Interviewer: How does a nanobody grip a site that mixes greasy side chains, charges and exposed strand backbone? Our target is a bacterial type II toxin of the RelE/ParE family.

Target: MIDTGQIYKGRKHAIHGLVVNGKCRIIDFIEGLEEPDKKKVIALLKRTADLGLPKNTEKFKSLKGSGLYEFKSYQVRILCFFDREKVIILTHGFIKKRDKTPKREITKAEKLMREYSVWRKKE

Starting nanobody, numbered sequentially: QVQLQESGGGLVQAGGSLRLSCAASGRISRLYEVGWFRQAPGTEREFVAAIIVLVGTTYYADSVKGRFTISIDKAKNTVYLQMNSLKPEDTAVYYCAAVRTITSRQPPYYWGQGTQVTVSS

Here is the predicted structure of the unmutated complex.
């Protein structure tokens, strides 16, 4: 069962986490980060919600051809997509091990985005 | 379902301090926001302070800014309200309230039963 959970509502964007079967994996992921990484991720998300998308591609970039975007904070990566221009849906996070985003993470987020789109149309 | 239980109220002299606790029965990570409201006899319930659980952003009513501090201990599933420099006008029943992360399911809001704070002159 697909749903969304509130993470932070800012002036420019509302950030939600994707919920699958009552579980919001991105909240669990953020909570499990070491404190320095957690603080940096939270600051990036708050700034994005309040002030708008980062222009710096070292912080935020499009994953061309997928409809997905990526937040980047040191070793932390969070995949996301938009629902309407003001709502950002975070699918999941992972720790960077190589320079390129692994295809399996993109495939996972694409699957989640498709499931969300089906759920959203029924709304 | 989330149950909220306040504690830490009591009688205190003006200028004194109290710390209120709000213990949640479920995982506090399932809450978007936890806050404190208060109600004095013959008045409407008023906002005091709130914290956004994941991000830690805090909000305060103007009447308590600089005197009250809200905080969260996620390991203990507890939100605190540290009240310093208390004034007689802070006398009220203090209620803990929370908003769920997932709001599509009812109910979106939960309230505690309240704890009395009395500040004498």

Designer: It has to cover the greasy parts without stranding polar groups. Initially, binder CDR2 residues Leu54 and Val55 meet hydrophobic target residues, while CDR3 reaches the target's N-terminal strand. All structures and binding effects here are computed predictions and may be mistaken.

Interviewer: Summarise what the binder change Ser104Thr does.

Designer: Greatly reduced predicted binding. Ser104, in CDR3, hydrogen-bonds to target Asp3. Threonine keeps the hydroxyl, yet the mutant has no reliable pose, perhaps because its branch fits poorly.

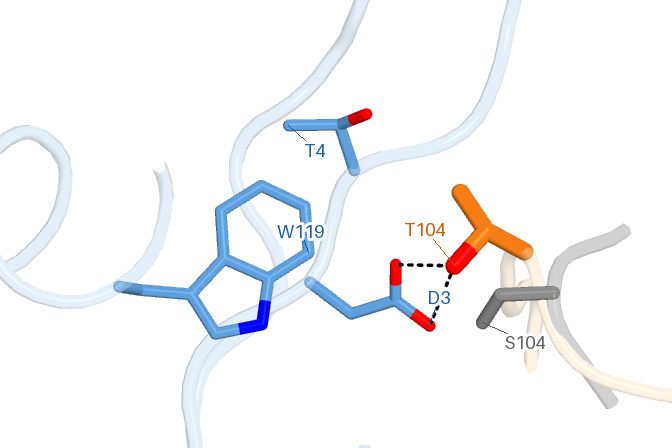
Ser104Thr near target Asp3, Thr4 and Trp119, with the old side chain gray, the new orange and target residues blue. These views use one predicted model apiece and draw its polar contacts as dashes; the text follows the consensus of the predictions, so the two can differ.

Interviewer: Is Val55Phe/Ser104Thr a gain or a loss?

Designer: A large predicted loss, again without a dependable pose. Val55 packs against target Tyr8 and Ile42. A ring might crowd them, but Ser104Thr alone could explain this.

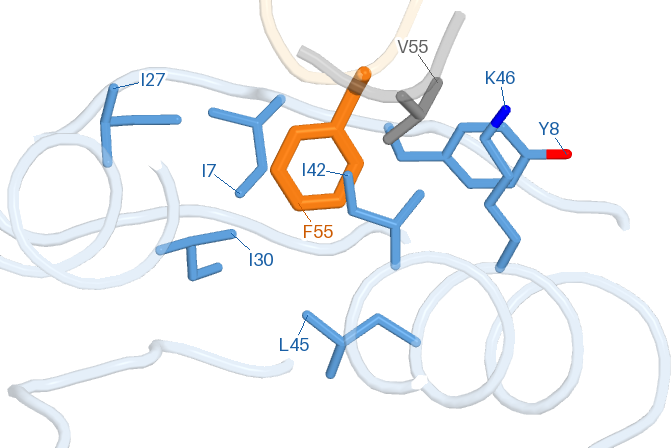
Val55Phe near target Tyr8 and Ile42.

Interviewer: How does Ile102Pro affect binding strength?

Designer: Predicted strength rises sharply, making this the baseline. In CDR3, Ile102 touches target Val19; proline instead meets target Gly5, Cys24 and Ile27. The pose shifts, trading some packing on target Gln6 and Ile7 for hydrogen bonds to target Gln6 and Lys46. Proline's ring may fix a suitable loop shape.

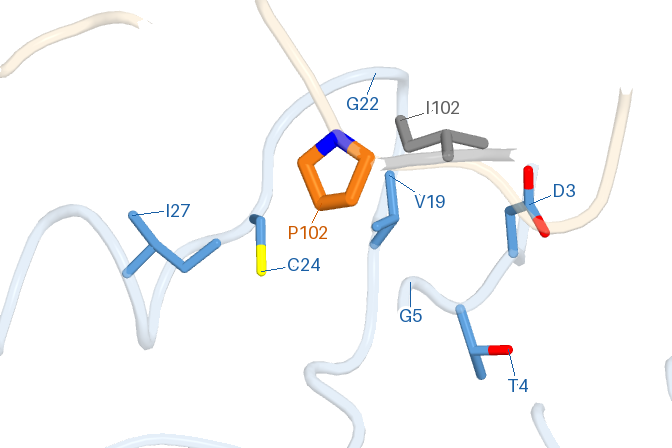
Ile102Pro near target Gly5, Val19, Cys24 and Ile27.

Interviewer: Val55Thr/Thr57Ala would impair recognition. True?

Designer: Not true; predicted recognition improves, and both changes join the baseline. Thr55 matches valine's shape but adds a hydrogen bond to the backbone of target Ile7. Ala57 packs against target Tyr8, which Thr57 only grazed in the shifted pose. Either change could be responsible.

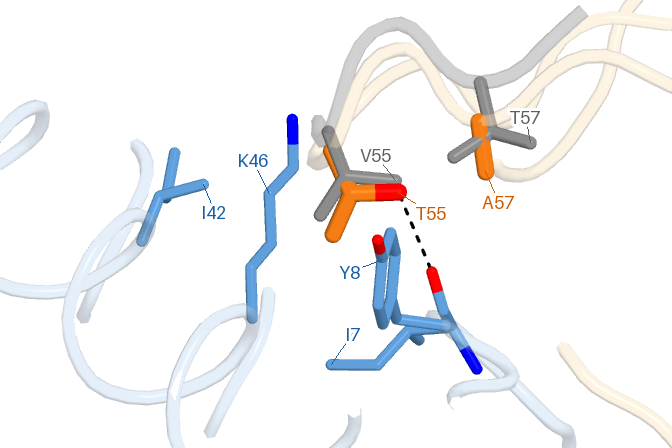
Val55Thr/Thr57Ala near target Ile7, Tyr8 and Lys46.

Interviewer: Where does Ile52Ser land relative to the baseline?

Designer: Below it, in the prediction. Serine gives up this CDR2 position's packing against target Ile7, and binder Thr55 loses its new hydrogen bond. Isoleucine's bulk probably supports the neighbouring contacts.

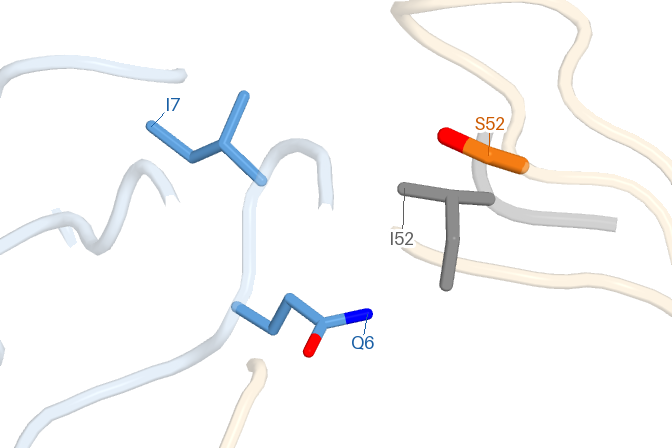
Ile52Ser near target Gln6 and Ile7.

Interviewer: What is the consequence of Thr55Val/Ser104Thr?

Designer: Reduced predicted binding. Valine reaches target Ile42 but cannot supply the hydroxyl bond to target Ile7. Thr104 holds target Asp3 but loses the backbone pairing that serine now makes with target Thr4.

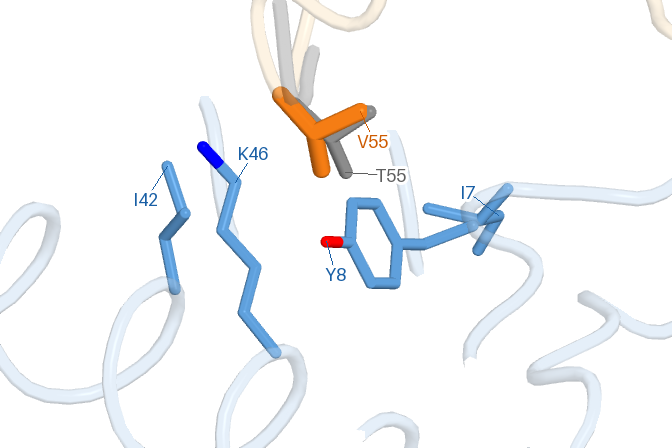
Thr55Val near target Ile7, Tyr8 and Ile42.

Interviewer: Would you call Ser104Gln a gain or a loss?

Designer: Seemingly a wash, as modelled. Glutamine keeps the backbone bonds to target Asp3 and Thr4, while its side chain switches from Asp3 to target Thr4 and His16. Those backbone bonds may matter more than serine's hydroxyl. Serine stays.

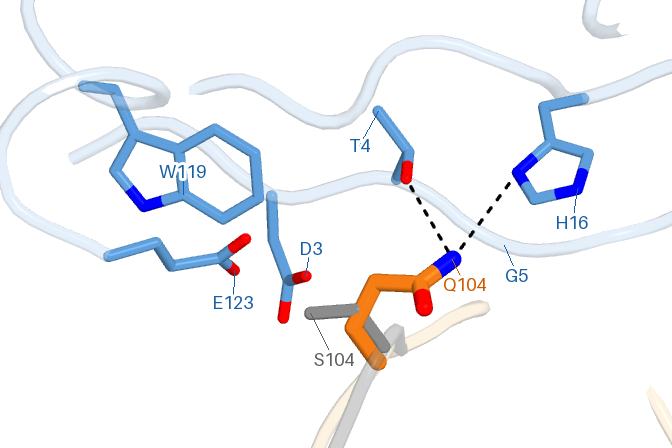
Ser104Gln near target Asp3, Thr4 and His16.

Interviewer: Identify the impact of Ala57Thr/Ser104Thr.

Designer: Predicted strength drops steeply. Thr57 only brushes target Tyr8, where alanine packed, and Thr104 again loses the pairing with target Thr4. Both positions may dislike branching close to the backbone.

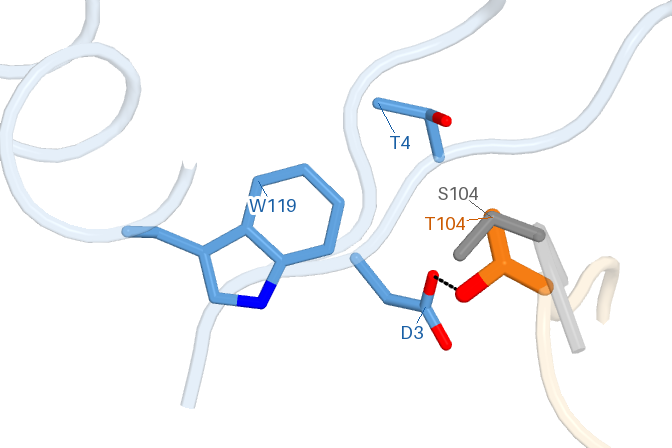
Ser104Thr near target Asp3 and Thr4.

Interviewer: Would Arg100Leu/Pro108Thr impair recognition?

Designer: No, predicted recognition improves, and the pair enters the baseline. Neither CDR3 position touches the target steadily before or after, so contacts do not explain it.

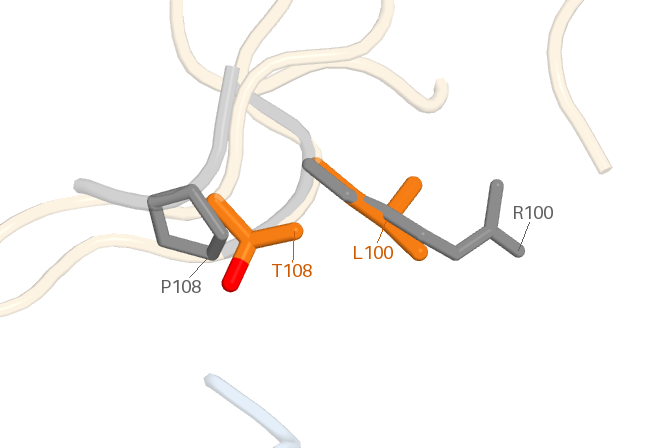
Arg100Leu/Pro108Thr, with no target residue close enough to draw.

Interviewer: Where does Ser29Gly land?

Designer: On par, by prediction, so serine stays. Its CDR1 contact with target Glu31 fades with glycine, suggesting that it contributes little.

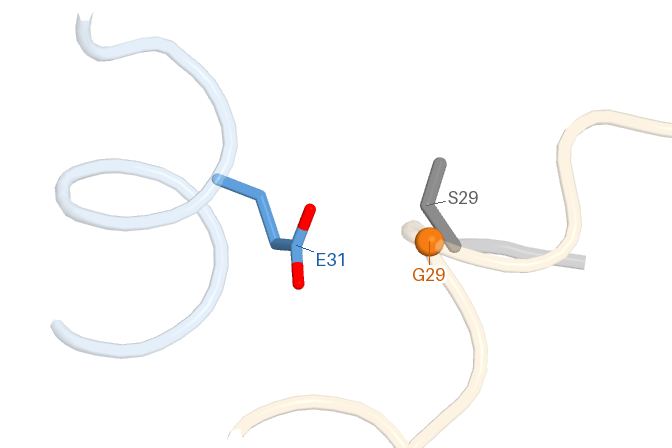
Ser29Gly near target Glu31.

Interviewer: Sum up Thr55Ile/Arg105His.

Designer: Much weaker predicted binding. Isoleucine adds packing against target Ile42 and Lys46 but forfeits the bond to target Ile7's backbone. In CDR3, histidine replaces arginine's salt bridge to target Glu123 with a hydrogen bond. Both polar losses may count.

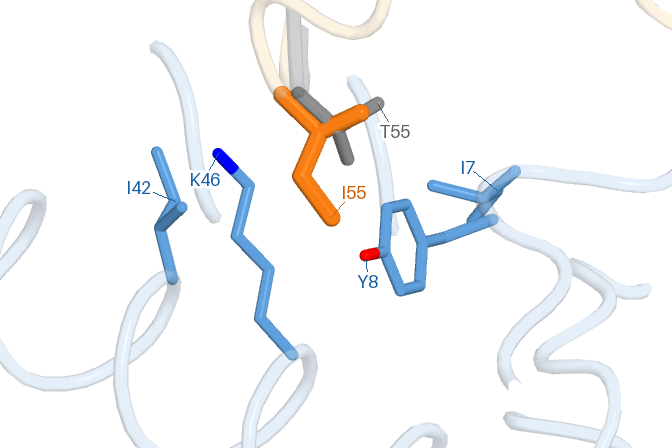
Thr55Ile near target Ile7, Ile42 and Lys46.

Interviewer: Is Tyr59Gly a gain or a loss?

Designer: Seemingly neither, in the model. CDR2 loses tyrosine's hydrogen bond to target Gln6, which therefore looks dispensable. The baseline keeps tyrosine.

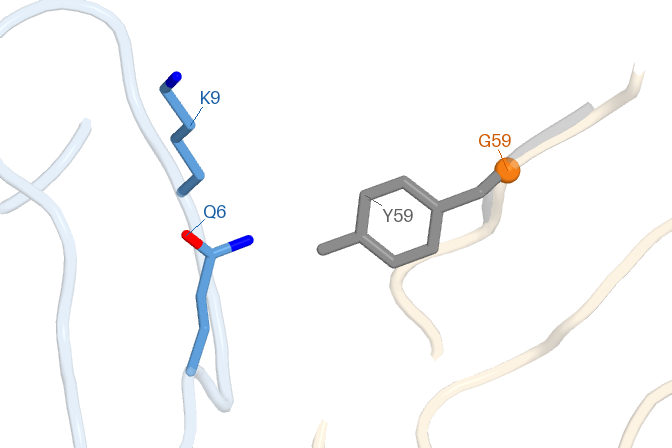
Tyr59Gly near target Gln6 and Lys9.

Interviewer: What does Ser29Ile/Thr101Asn do to binding strength?

Designer: It is predicted to decrease. Ile29 hardly meets target Glu31. In CDR3, Asn101 keeps threonine's bond to the backbone of target Gly22 but loses its packing against target Val19, perhaps for want of a methyl. The salt bridge to target Glu123 also disappears.

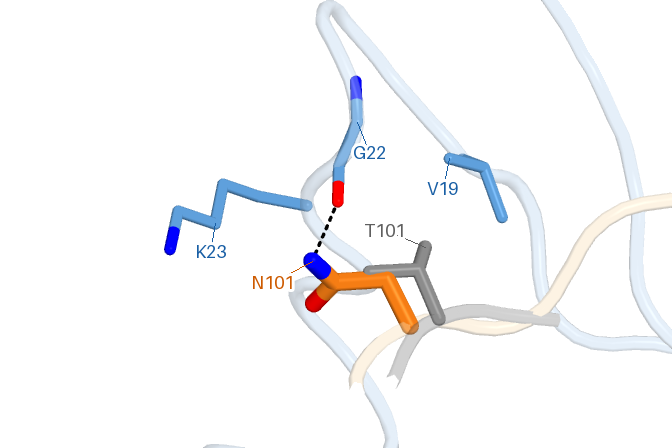
Thr101Asn near target Val19 and Gly22.

Interviewer: Tyr59Glu/Arg105Gly would impair recognition. True?

Designer: True, as predicted. The hydrogen bond to target Gln6 and the salt bridge to target Glu123 both vanish. Since Tyr59Gly is tolerated, I suspect the lost arginine, although glutamate's charge could also hurt.

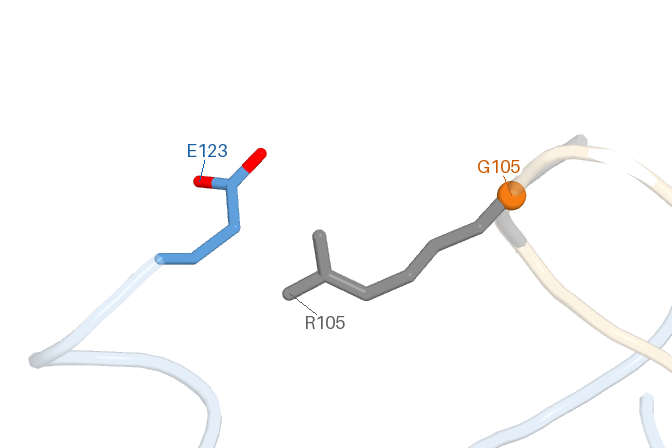
Arg105Gly near target Glu123.

Interviewer: How does Leu54Tyr/Pro102Arg compare with the baseline?

Designer: Far below it in the prediction, with no trustworthy pose. Leu54 sits against target Ile27, Ile30, Glu31 and Ile42, and Pro102 against target Gly5, Val19, Cys24 and Ile27. Larger, more polar replacements probably suit this mostly greasy surface poorly.

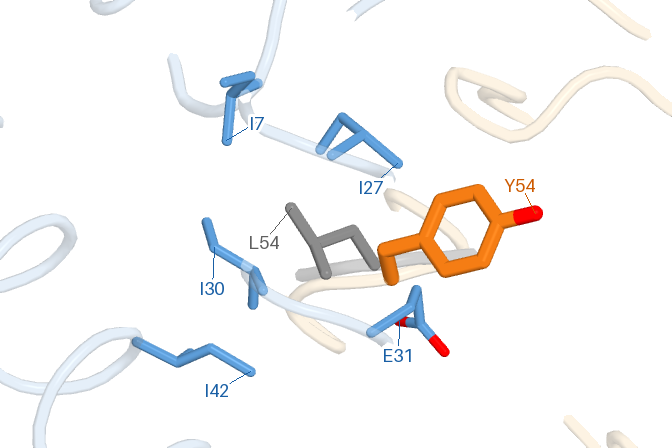
Leu54Tyr near target Ile27, Ile30 and Ile42.

Interviewer: Summarise the effect of Thr55Leu/Ser104Asn.

Designer: Reduced predicted binding. Leucine reaches target Ile42 and Leu45 but loses the hydrogen bonds to target Ile7 and Lys46. Asparagine keeps only its backbone bonds to target Asp3 and Thr4. A new salt bridge from binder Arg30 to target Asp28 apparently cannot compensate.

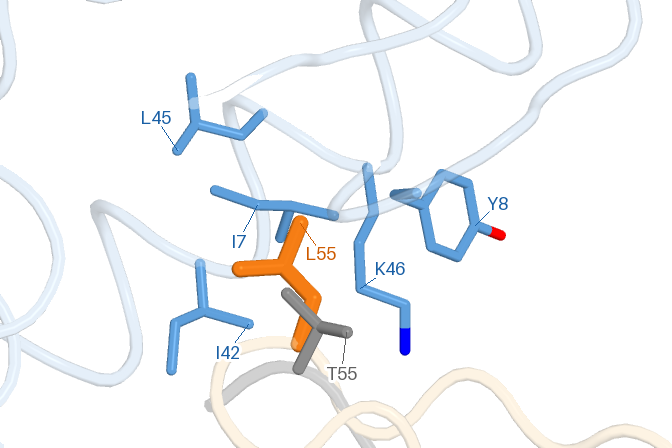
Thr55Leu near target Ile7, Leu45 and Lys46.

Interviewer: Is Leu100Arg/Pro102Ile a gain or a loss?

Designer: A large predicted loss. Arg100 still has no steady contact. Ile102 keeps most of proline's partners but loses target Val19, as does binder Thr101. That fits proline shaping the loop, though two changes are reversed together.

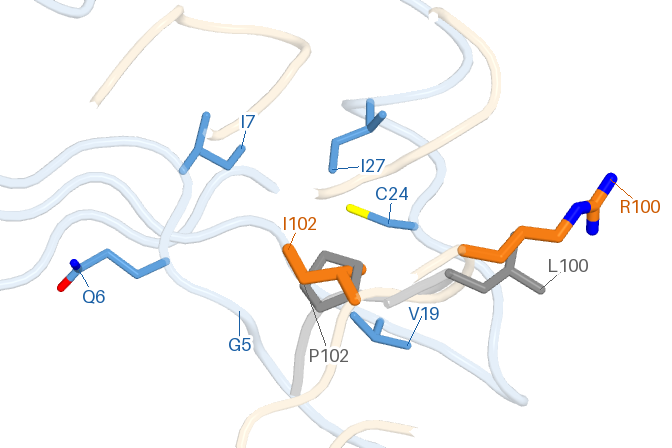
Leu100Arg/Pro102Ile near target Gly5, Val19, Cys24 and Ile27.

Interviewer: Identify the impact of Leu54Asn/Ser104Leu.

Designer: Predicted strength falls sharply, and no convincing pose emerges. Asparagine would put an amide among the target isoleucines that Leu54 covers, while leucine would remove the hydroxyl bonded to target Asp3. Either could be costly.

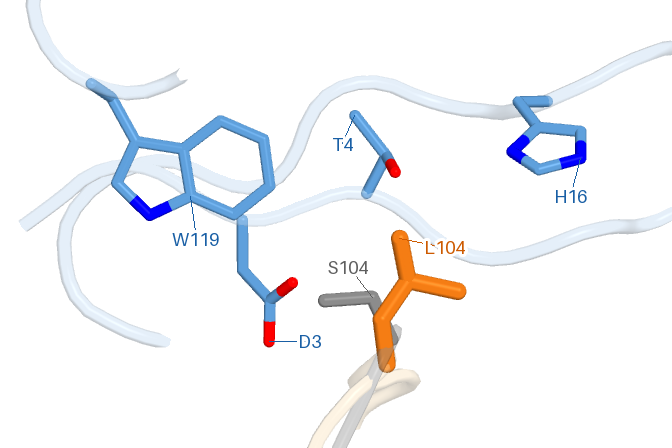
Ser104Leu, laid onto the earlier design's pose, near target Asp3, Thr4 and His16.

Interviewer: Which design comes out best overall?

Designer: Val55Thr/Thr57Ala/Arg100Leu/Ile102Pro/Pro108Thr, predicted to bind far better than the start, with a confidently modelled interface.

Final sequence: QVQLQESGGGLVQAGGSLRLSCAASGRISRLYEVGWFRQAPGTEREFVAAIIVLTGATYYADSVKGRFTISIDKAKNTVYLQMNSLKPEDTAVYYCAAVLTPTSRQPTYYWGQGTQVTVSS

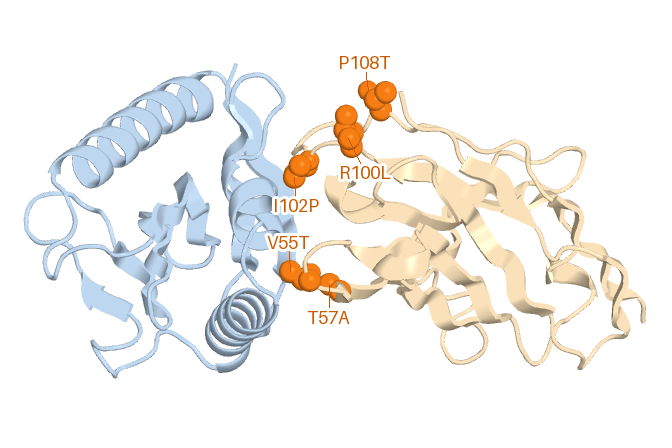
The final complex, with the target pale blue, the binder pale orange and side chains that differ from the start as orange spheres.

Interviewer: So what does this target want from a binder?

Designer: The predictions favor compact hydrophobic packing edged with hydrogen bonds. Binder Pro102 and Leu54 cover the patch around target Ile27, and binder Ile52 packs against target Ile7. Binder position 104 needs backbone pairing with target Asp3 and Thr4, which serine and glutamine both allow.

On evidence from paired changes, they also favor binder Thr55 bonding to the target strand, a small Ala57 against target Tyr8, Thr101 beside target Val19 and a positive Arg105 facing target Glu123. Binder Leu100 and Thr108 help as a pair, for unclear reasons, while positions 29 and 59 tolerate glycine.

They argue against threonine at binder position 104, serine at 52 and, less certainly, polar replacements at 54 and 102 or trading the hydroxyl at 55 for more hydrophobic bulk.